# Side-chain changes in a nanobody designed against a TetR family regulator

The site on this TetR family transcriptional regulator poses a problem of mixed chemistry. Its largely helical surface places leucines, alanines and aromatic rings among lysines, an arginine and acidic residues, so a binder must cover nonpolar patches without burying charges that have no partner. All structures and binding outcomes described here are computed predictions, not measurements.

Target sequence: MTRDAGRPLRADAQRNRDKILAAAVRVFTEEGLDAHFERIAREAGVGTGTLYRNFPTREALIEAAYRNEVARLCDAVPGLLAAMSPPEALRAWTRRFIDYATAKLGMADALRAVVSAGTNPYADSHKMIQAALSSLMDANTAAGTIRSDISPTDMFAALAGIALTSAKPEQREQAERLLDLTLDGLKAAPSRLPGN

Starting nanobody (VHH) sequence: QVQLVESGGGLVQPGGSLRLSCVDSRSLVQYLISNWYRQAPGKERELVAALIVLDRTLYADSVKGRFTISRDNAKNTVYLQMRDLKPEDTAVYYCNLENFLLERDSPWGQGTQVTVSS

Structure prediction before any mutation:
């Protein structure tokens, strides 16, 4: 039974949806494909019936959890820039990128199953994330706090490379050291390479 | 230019074994996911096995316990060890490599034919 939810009940349903998605990301990151709906419901503080009403299939939940992670990463930019300096915002965001990449890697087998079922959960995610990074780098370039000769594409590739070496939770301290190294490099005087 | 080369296919009797290889002209290190797909005549290409990150594996139900995916970064090679082959395993087998984070995949190769005849 579906009902027209243009009222306060839709707001309660949205709050439950948000709680479910946050719990799902945590559980998928820890358990991958083996994640159990019962654990997700428990972590979200909702009944299993509520979980199934919001996400009738495992694939729907996996896709929504992934899309929510992309949105949270990309939508963080305005708040970070409002709350702190451009270099601090960029630093904070790159740590969130590592969190995002870790979650995506933890969900890899689950996301593969969604793709095999004919759904593309990745649609536009690369563009959105690149645009978010571009916005942060532009703010820093405008503030004179980073060099202007590093493209967002190259920076994104550097961040992805760091995530590759930090696929396991015990490697998080290494990831943060590599992020700091990369961010310090952005503060250095521009270099001149052929074709740059 | 990226080019995958699959090999190791052939004609085998039911119950037999084959080891498929997939060699990439570039380093495998950039790819987080290594996949083997197969396509039987008149059917869609289907995922057979995936090696996700360094050690997580995913297999189609029809091949679990019979097939093993692995890779050797030093040789730039991904393997599919197939045991207890059945006529329904007859297909062209393709490998495909995914970066996953940058959403850059290898192009498809020509594949290698596996034929299991009774």
């Amino acid at each position: 039974m579906t009902r027209d939810a243009g009222r306060p009940l839709r707001a309660d349903a949205q709050r439950n949806r948000d709680k479910i998605l946050a719990a799902a990301v945590r559980v998928f990151t820890e358990e991958g494909l083996d994640a159990h709906f019962e654990r997700i419901a428990r972590e979200a503080g909702v009944g299993t019936g509520t979980l199934y009403r919001n996400f009738p299939t495992r694939e729907a939940l996996i896709e929504a959890a992934y899309r929510n992670e992309v949105a949270r990463l990309c939508d963080a930019v305005p708040g970070l820039l409002a709350a702190m300096s451009p270099p601090e915002a960029l630093r904070a965001w790159t740590r969130r990128f590592i969190d995002y990449a870790t979650a995506k890697l933890g969900m890899a087998d689950a996301l593969r199953a969604v793709v095999s079922a004919g759904t593309n959960p990745y649609a536009d995610s690369h563009k959105m994330i690149q645009a978010a990074l571009s916005s942060l780098m532009d703010a820093n370039t405008a503030a004179g706090t980073i060099r202007s000769d590093i493209s967002p594409t190259d920076m994104f590739a550097a961040l992805a490379g760091i995530a590759l070496t930090s696929a396991k939770p015990e490697q998080r301290e290494q990831a943060e050291r590599l992020l700091d190294l990369t961010l310090d490099g952005l503060k250095a005087a521009p270099s001149r390479l052929p074709g740059n | 230019q990226v080019q995958l080369v699959e090999s190791g296919g052939g004609l085998v009797q039911p119950g037999g074994s084959l080891r498929l290889s997939c060699v990439d002209s570039r380093s495998l290190v950039q790819y987080l996911i290594s996949n083997w797909y197969r396509q039987a005549p008149g059917k869609e290409r289907e995922l057979v096995a995936a090696l996700i990150v360094l050690d997580r594996t995913l297999y189609a139900d029809s091949v679990k316990g019979r097939f093993t995916i692995s890779r050797d970064n030093a040789k730039n090679t991904v393997y599919l060890q197939m045991r207890d082959l059945k006529p329904e395993d007859t297909a062209v087998y393709y490998c495909n490599l995914e970066n996953f984070l940058l959403e850059r995949d290898s192009p498809w190769g020509q594949g290698t034919q596996v034929t299991v005849s009774s």

Numbering is sequential along each chain and follows no antibody scheme. Target residues are labelled as such, and all others belong to the nanobody. Each variant is made from the parent sequence, the best design so far, and compared with it. The starting sequence has no reliably predicted binding mode.

Variant 1. Phe100→Leu + Leu102→Arg is predicted to impair binding. CDR3 loses an aromatic ring and gains a positive charge. Neither this variant nor the parent sequence has a dependable position on the target, so contacts cannot explain the difference.

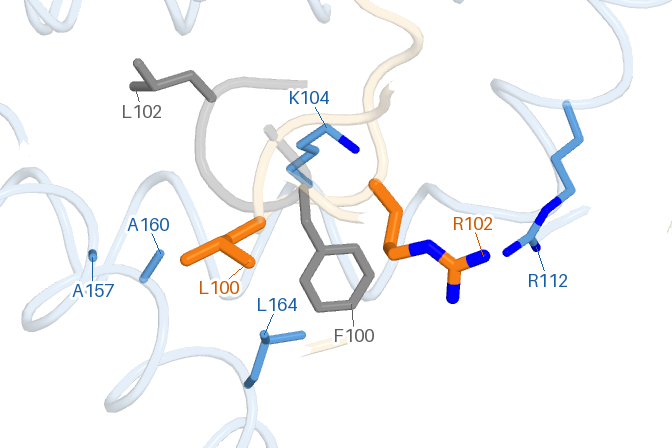
Phe100→Leu + Leu102→Arg near target Lys104, Ala160 and Leu164, with the old binder laid onto the new pose, old side chains in gray, new ones in orange and target residues in blue. In every panel, a dashed line is a polar contact in that particular model; the discussion ignores those that don't recur across predictions.

Variant 2. Asn35→Gln + Phe100→Tyr + Arg104→Asn is predicted to be deleterious. The changes lengthen an amide in CDR1, and add a hydroxyl and remove a positive charge in CDR3. The binding mode remains uncertain, leaving no contacts to interpret.

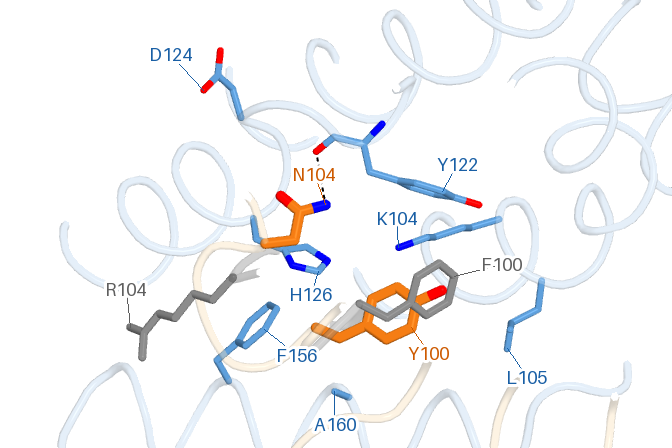
Phe100→Tyr + Arg104→Asn near target Lys104, Tyr122 and His126, with the old binder laid onto the new pose.

Variant 3. With Asn35→His + Glu98→Val + Phe100→Tyr, the nanobody is predicted to bind worse. Replacing an acid in CDR3 with a small nonpolar group does not, in this combination, yield a defined interface. The starting sequence remains the parent.

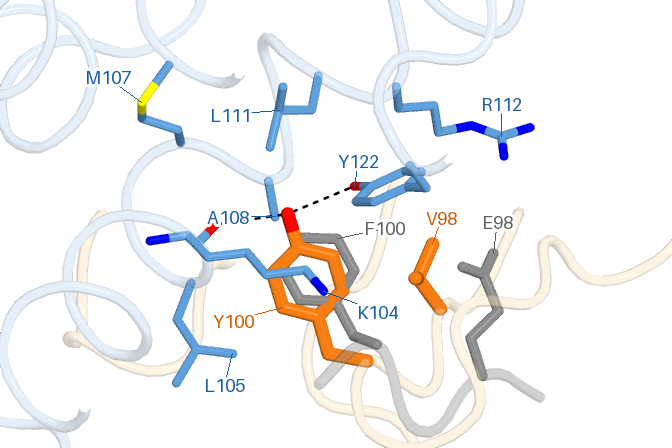
Glu98→Val + Phe100→Tyr with target Lys104, Ala108, Arg112 and Tyr122.

Variant 4. Gln30→Arg + Glu98→Tyr + Phe100→Ile is predicted to improve binding greatly, and this becomes the parent sequence. A defined interface appears. In CDR3, Ile100 hydrogen-bonds through its backbone to target Lys104 and rests against target Lys104 and Ala108. Tyr98 only grazes target Arg112, and Arg30 in CDR1 has no persistent contact. A branched aliphatic group plausibly suits the alanine methyl and the lysine's hydrocarbon stem, but the gain cannot be assigned to any one change.

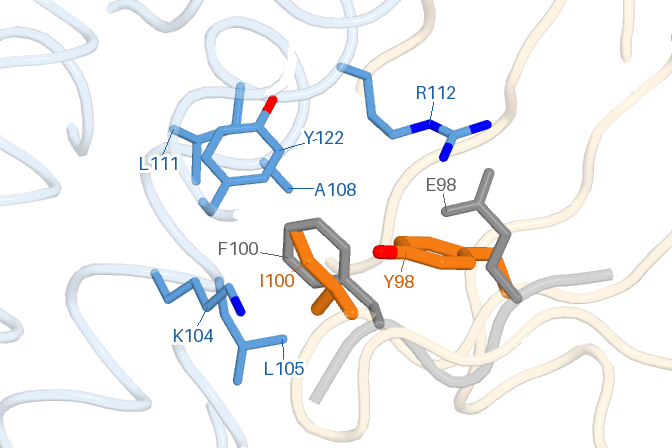
Glu98→Tyr + Phe100→Ile with target Lys104, Ala108, Arg112 and Tyr122.

Variant 5. Leu54→Phe + Leu58→Phe + Tyr98→Lys is predicted to be strongly deleterious. In the parent's CDR2, Leu54 brushes target Ala167 and Lys168, while Leu58 lies against target Arg112 and Ala113. The variant can no longer be placed reliably. Lys98 may be repelled by target Arg112, although its effect cannot be separated from those of the new rings.

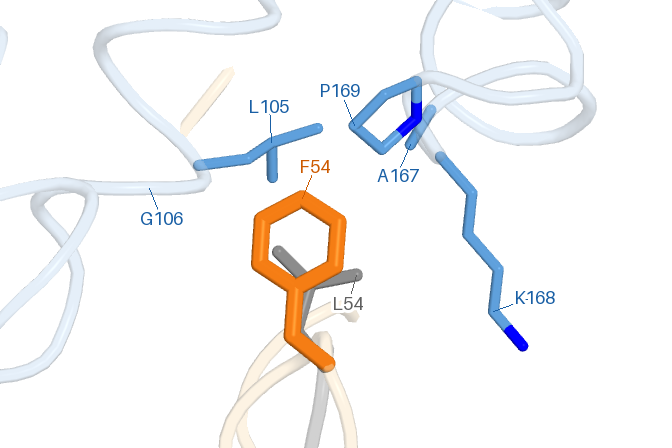
Leu54→Phe with target Leu105, Ala167 and Lys168.

Variant 6. Leu32→Phe + Leu58→Val is predicted to impair binding. Position 32 in CDR1 loses its marginal contact with target Leu164. The shorter Val58 meets target Asp109 instead of target Arg112 and Ala113, and Arg56 no longer lies against target Gly32 and Asp109. Valine may lack the reach to cover this stretch of helix.

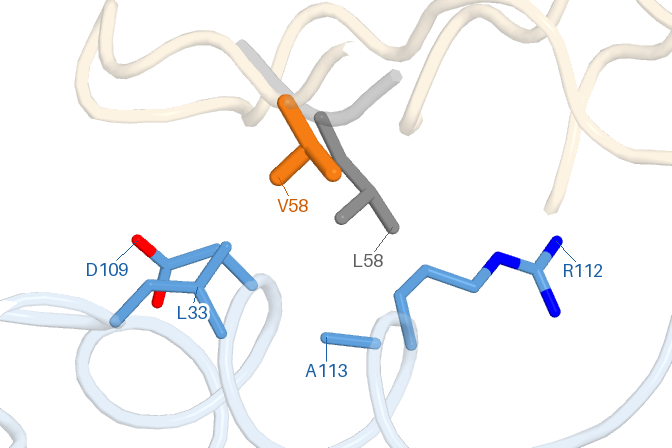
Leu58→Val with target Leu33, Asp109, Arg112 and Ala113.

Variant 7. Ile52→Ser + Tyr98→Glu is predicted to be roughly neutral, and the parent sequence is kept. Ser52 in CDR2 gives up the isoleucine's contact with target Ala108 and Asp109, whereas Glu98 forms a salt bridge with target Arg112, which framework Leu47 now also touches. Arg56 exchanges its salt bridge to target Asp109 for a hydrogen bond to the backbone of target Glu30. Gains and losses appear to cancel.

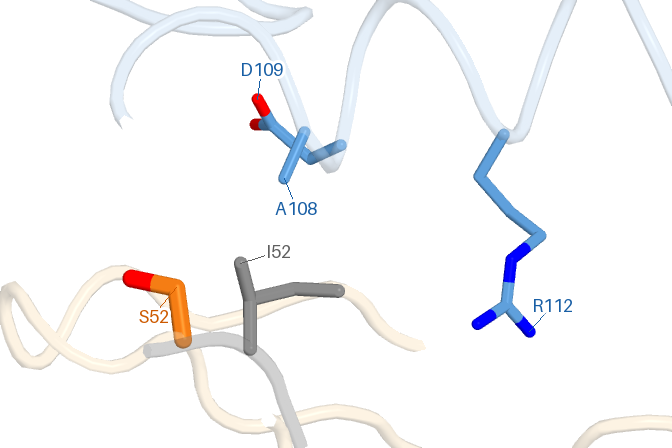
Ile52→Ser with target Ala108, Asp109 and Arg112.

Variant 8. The Tyr31→His + Ile100→Glu variant is predicted to bind worse. His31 in CDR1 preserves contact with target Thr165. Glu100 keeps the backbone hydrogen bond to target Lys104 but shifts from target Ala108 to target Leu105, which Leu101 also reaches. Arg56, Leu58 and Glu103 lose packing against target Asp109, Arg112 and His126, respectively. A carboxylate beside a leucine may be costly to desolvate, even with a lysine nearby.

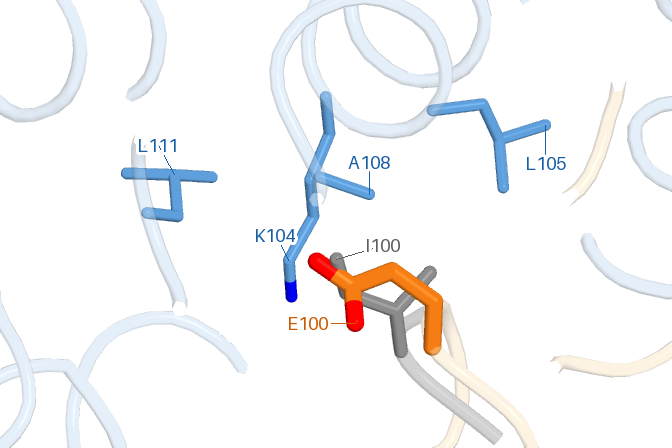
Ile100→Glu with target Lys104, Leu105 and Ala108.

Variant 9. Leu58→Ile + Tyr98→Trp is predicted to impair binding severely. Both parent residues border target Arg112, and no dependable binding mode survives their replacement. Branching closer to the backbone at 58 or a bulkier ring at 98 may fit poorly around this arginine.

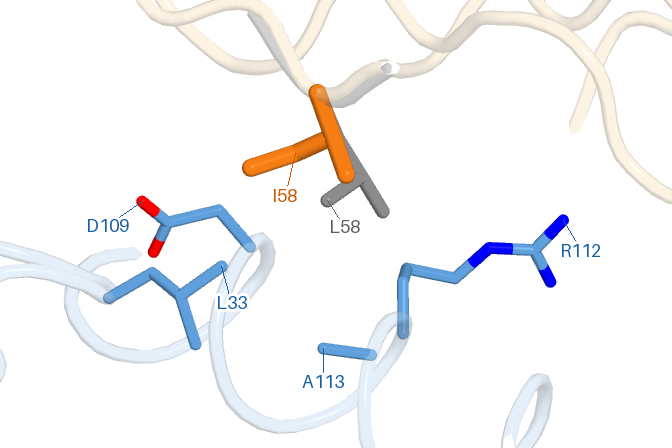
Leu58→Ile near target Arg112 and Ala113, with the variant laid onto the parent's pose.

Variant 10. With Asn35→Gln + Leu54→His + Tyr98→Gln, the nanobody is predicted to bind much worse. Asn35 hydrogen-bonds to target Arg112 in the parent sequence, whereas the variant has no well-defined interface. An extra methylene could misplace the amide, though the changes at the lightly engaged positions 54 and 98 may also contribute.

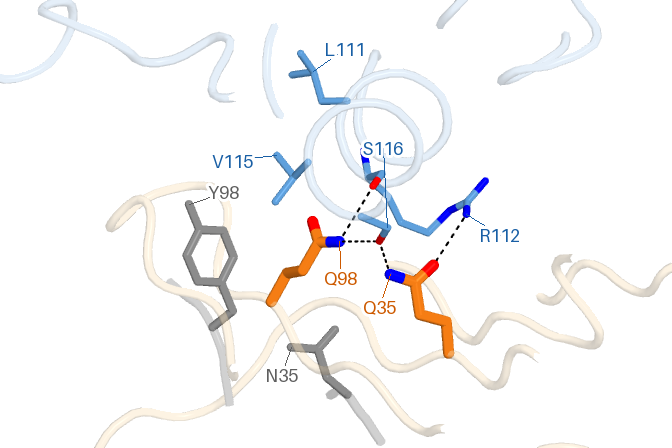
Asn35→Gln + Tyr98→Gln with target Leu111, Arg112, Val115 and Ser116.

Variant 11. Arg56→Ile + Leu58→Phe + Tyr98→Arg is predicted to be highly deleterious. In the parent's CDR2, Arg56 hydrogen-bonds to the backbones of target Thr29 and Gly106 and forms a salt bridge with target Asp109. Isoleucine can do neither, and Arg98 would bring a like charge toward target Arg112. Either could explain why the binding mode becomes uncertain.

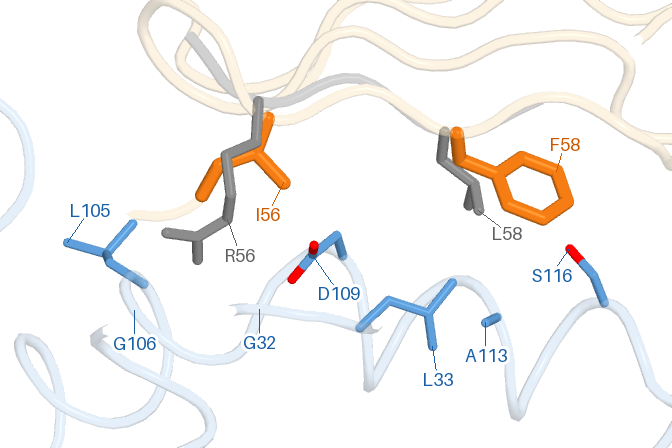
Arg56→Ile + Leu58→Phe near target Gly32, Gly106, Asp109 and Ala113, with the variant laid onto the parent's pose.

Variant 12. Asn35→Asp + Leu58→Ile + Tyr98→Arg is predicted to impair binding sharply. All three positions adjoin target Arg112 in the parent sequence, and the variant has no reliable placement. Aspartate could in principle pair with that arginine, but any such benefit does not rescue this combination.

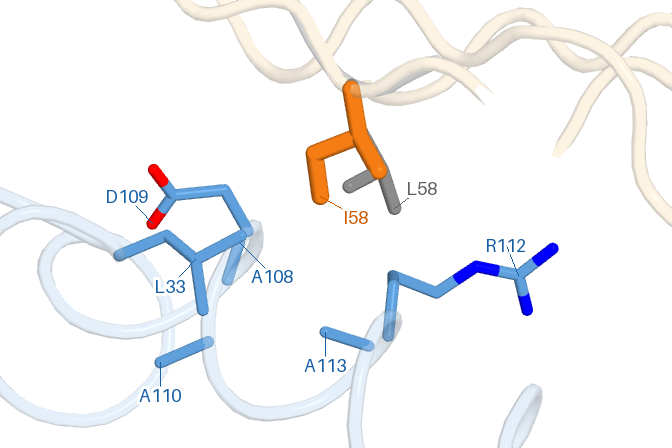
Leu58→Ile near target Asp109, Arg112 and Ala113, with the variant laid onto the parent's pose.

Variant 13. The Val53→Thr + Ile100→Val + Leu102→Gly variant is predicted to bind far worse. In the parent sequence, Val53 touches target Leu105, and Leu102 covers target Phe156 and Ala160. Each change removes nonpolar surface, and glycine may also loosen CDR3, which together could account for the loss of a defined interface.

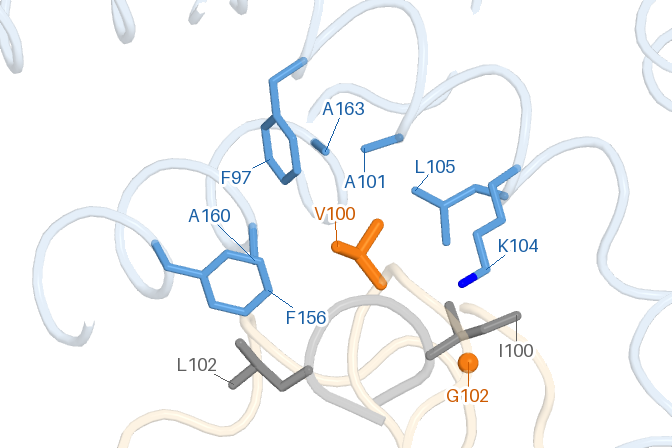
Ile100→Val + Leu102→Gly with target Lys104, Phe156 and Ala160.

Variant 14. Ile100→Val + Leu101→Met + Leu102→Ile is predicted to be strongly deleterious. The parent's Leu101 sits among target Ala101, Lys104, Ala160 and Leu164, spanning two helices. All three replacements are hydrophobic, yet the binding mode becomes indeterminate, suggesting that this surface selects for shape as well as nonpolar character.

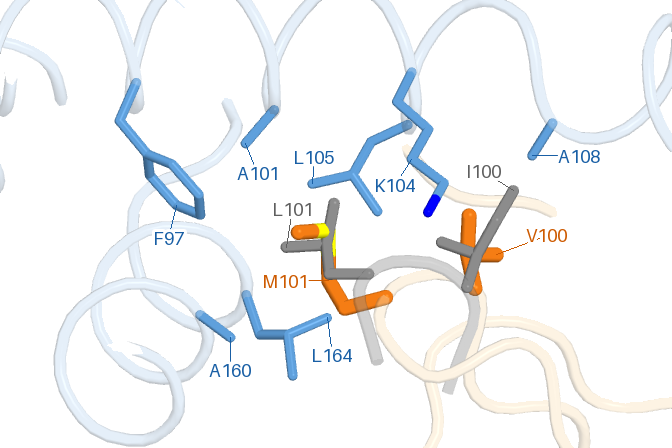
Ile100→Val + Leu101→Met with target Ala101, Lys104, Ala160 and Leu164.

Variant 15. Ile52→Thr is predicted to improve binding and is carried forward. Threonine keeps the contact with target Ala108 and Asp109 that serine lacks in variant 7. Arg56 gains a hydrogen bond to the backbone of target Glu30 but loses its salt bridge to target Asp109, and Val53 leaves target Leu105. Here the benefit belongs to a single change. A smaller, polar side chain that retains its branch may be a better neighbor for the aspartate, although the mixed contact changes do not establish this.

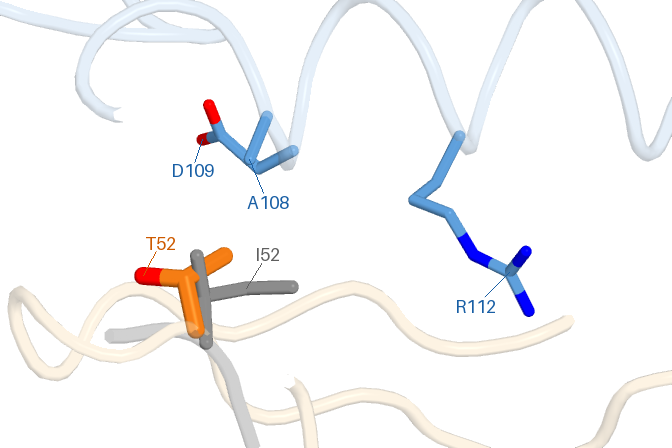
Ile52→Thr with target Ala108, Asp109 and Arg112.

Variant 16. Thr52→Asn + Leu54→Phe + Ile100→Phe is predicted to impair binding. Asn52 trades packing for a hydrogen bond to target Asp109, Phe54 lies against target Leu105 and Lys168, and Phe100 leaves target Ala108 for target Leu105 and Leu164. Leu32 and Val53 also gain contacts. However, Arg56 loses its hydrogen bond to target Glu30 and its packing against target Gly32 and Asp109. These losses may outweigh the added contacts.

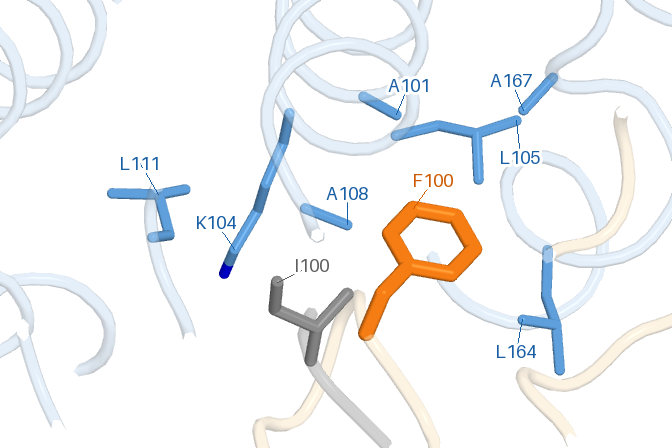
Ile100→Phe with target Lys104, Leu105, Ala108 and Leu164.

Variant 17. Leu58→Phe + Leu101→Tyr is predicted to be beneficial, and both changes enter the parent sequence. Phe58 keeps the leucine's contacts and extends to target Leu33 and Ser116. Tyr101 likewise keeps its predecessor's contacts, adds target Ala163 and hydrogen-bonds to the backbone of target Ala101. Tyr31 and Leu32 settle against target Leu164, and Leu47 against target Arg112, while Ile100 leaves target Ala108. Both rings appear to fill available space, though neither is tested alone. The losses in variants 5 and 11, which also carry Phe58, may therefore stem from their other changes.

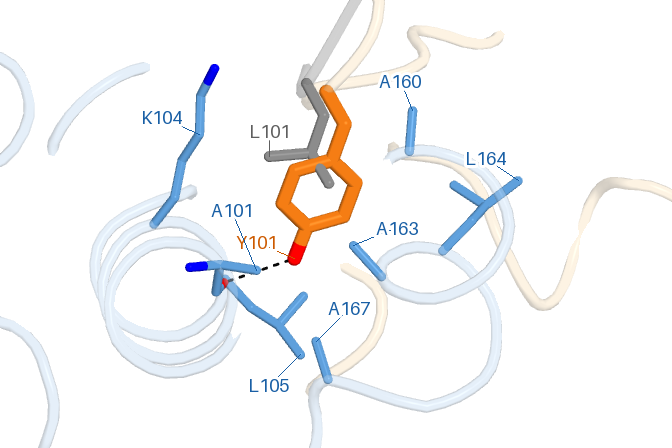
Leu101→Tyr with target Ala101, Lys104, Ala160, Ala163 and Leu164.

Variant 18. With Tyr31→Asp, the nanobody is predicted to bind worse. Tyr31 covers target Leu164 and Thr165, whereas aspartate reaches only the leucine. Leu32 also loses target Leu164, and Ile100 loses target Leu105. A short, charged side chain probably serves this largely nonpolar patch less well than a broad ring.

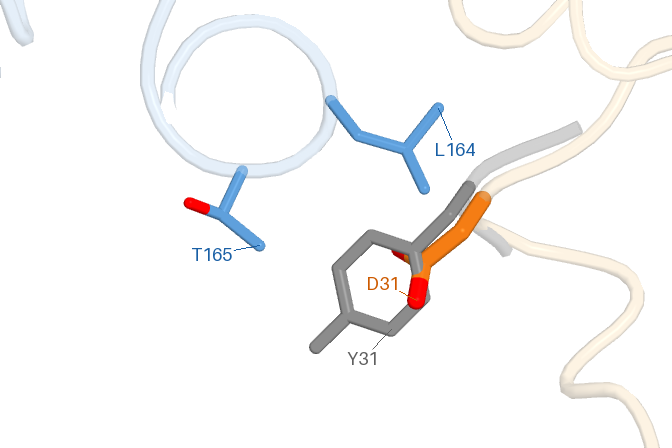
Tyr31→Asp with target Leu164 and Thr165.

The best design overall is variant 17, which carries Gln30→Arg + Ile52→Thr + Leu58→Phe + Glu98→Tyr + Phe100→Ile + Leu101→Tyr. It has a confidently modelled interface and is predicted to bind far better than the starting sequence.

Final sequence: QVQLVESGGGLVQPGGSLRLSCVDSRSLVRYLISNWYRQAPGKERELVAALTVLDRTFYADSVKGRFTISRDNAKNTVYLQMRDLKPEDTAVYYCNLYNIYLERDSPWGQGTQVTVSS

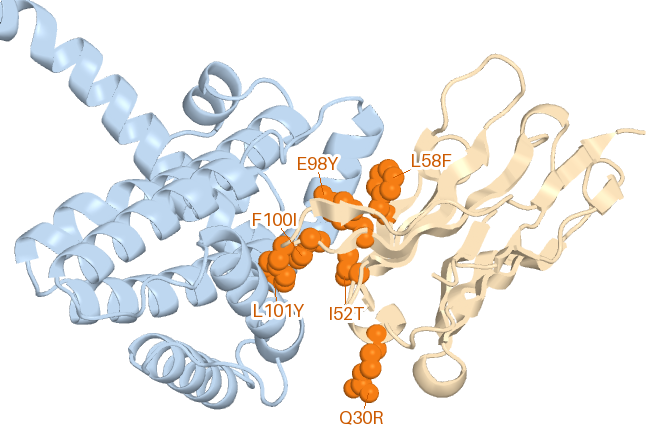
The final complex, with the target in pale blue, the nanobody in pale orange and side chains that differ from the start as orange spheres.

Against this target, the predictions favor a closely fitted, largely hydrophobic CDR3. Ile100 lies against target Lys104 and Leu105, Tyr101 spans target Ala101 and Leu164 while adding a hydrogen bond, and Leu102 covers target Phe156 and Ala160. Next to them, the acidic Glu103 pairs with target Lys104 and hydrogen-bonds to target Ser125 and His126. Tyr31 and Leu32 extend the nonpolar cover over target Leu164.

Around the other charged residues, the predictions favor polar partners supported by packing. Arg56 bonds to the target backbone and, in the final design, again forms a salt bridge with target Asp109, which the small, branched Thr52 also touches. Target Arg112 hydrogen-bonds to Asn35 and framework Tyr37 and is flanked by Ile33, Leu47, Ala50 and the aromatic Phe58.

The predictions disfavor aspartate at 31. Less certainly, because the evidence comes from combined changes, they also disfavor a positive charge at 98, glutamate at 100, valine or isoleucine at 58, replacement of Asn35 or Arg56, and smaller side chains at 100 and 102.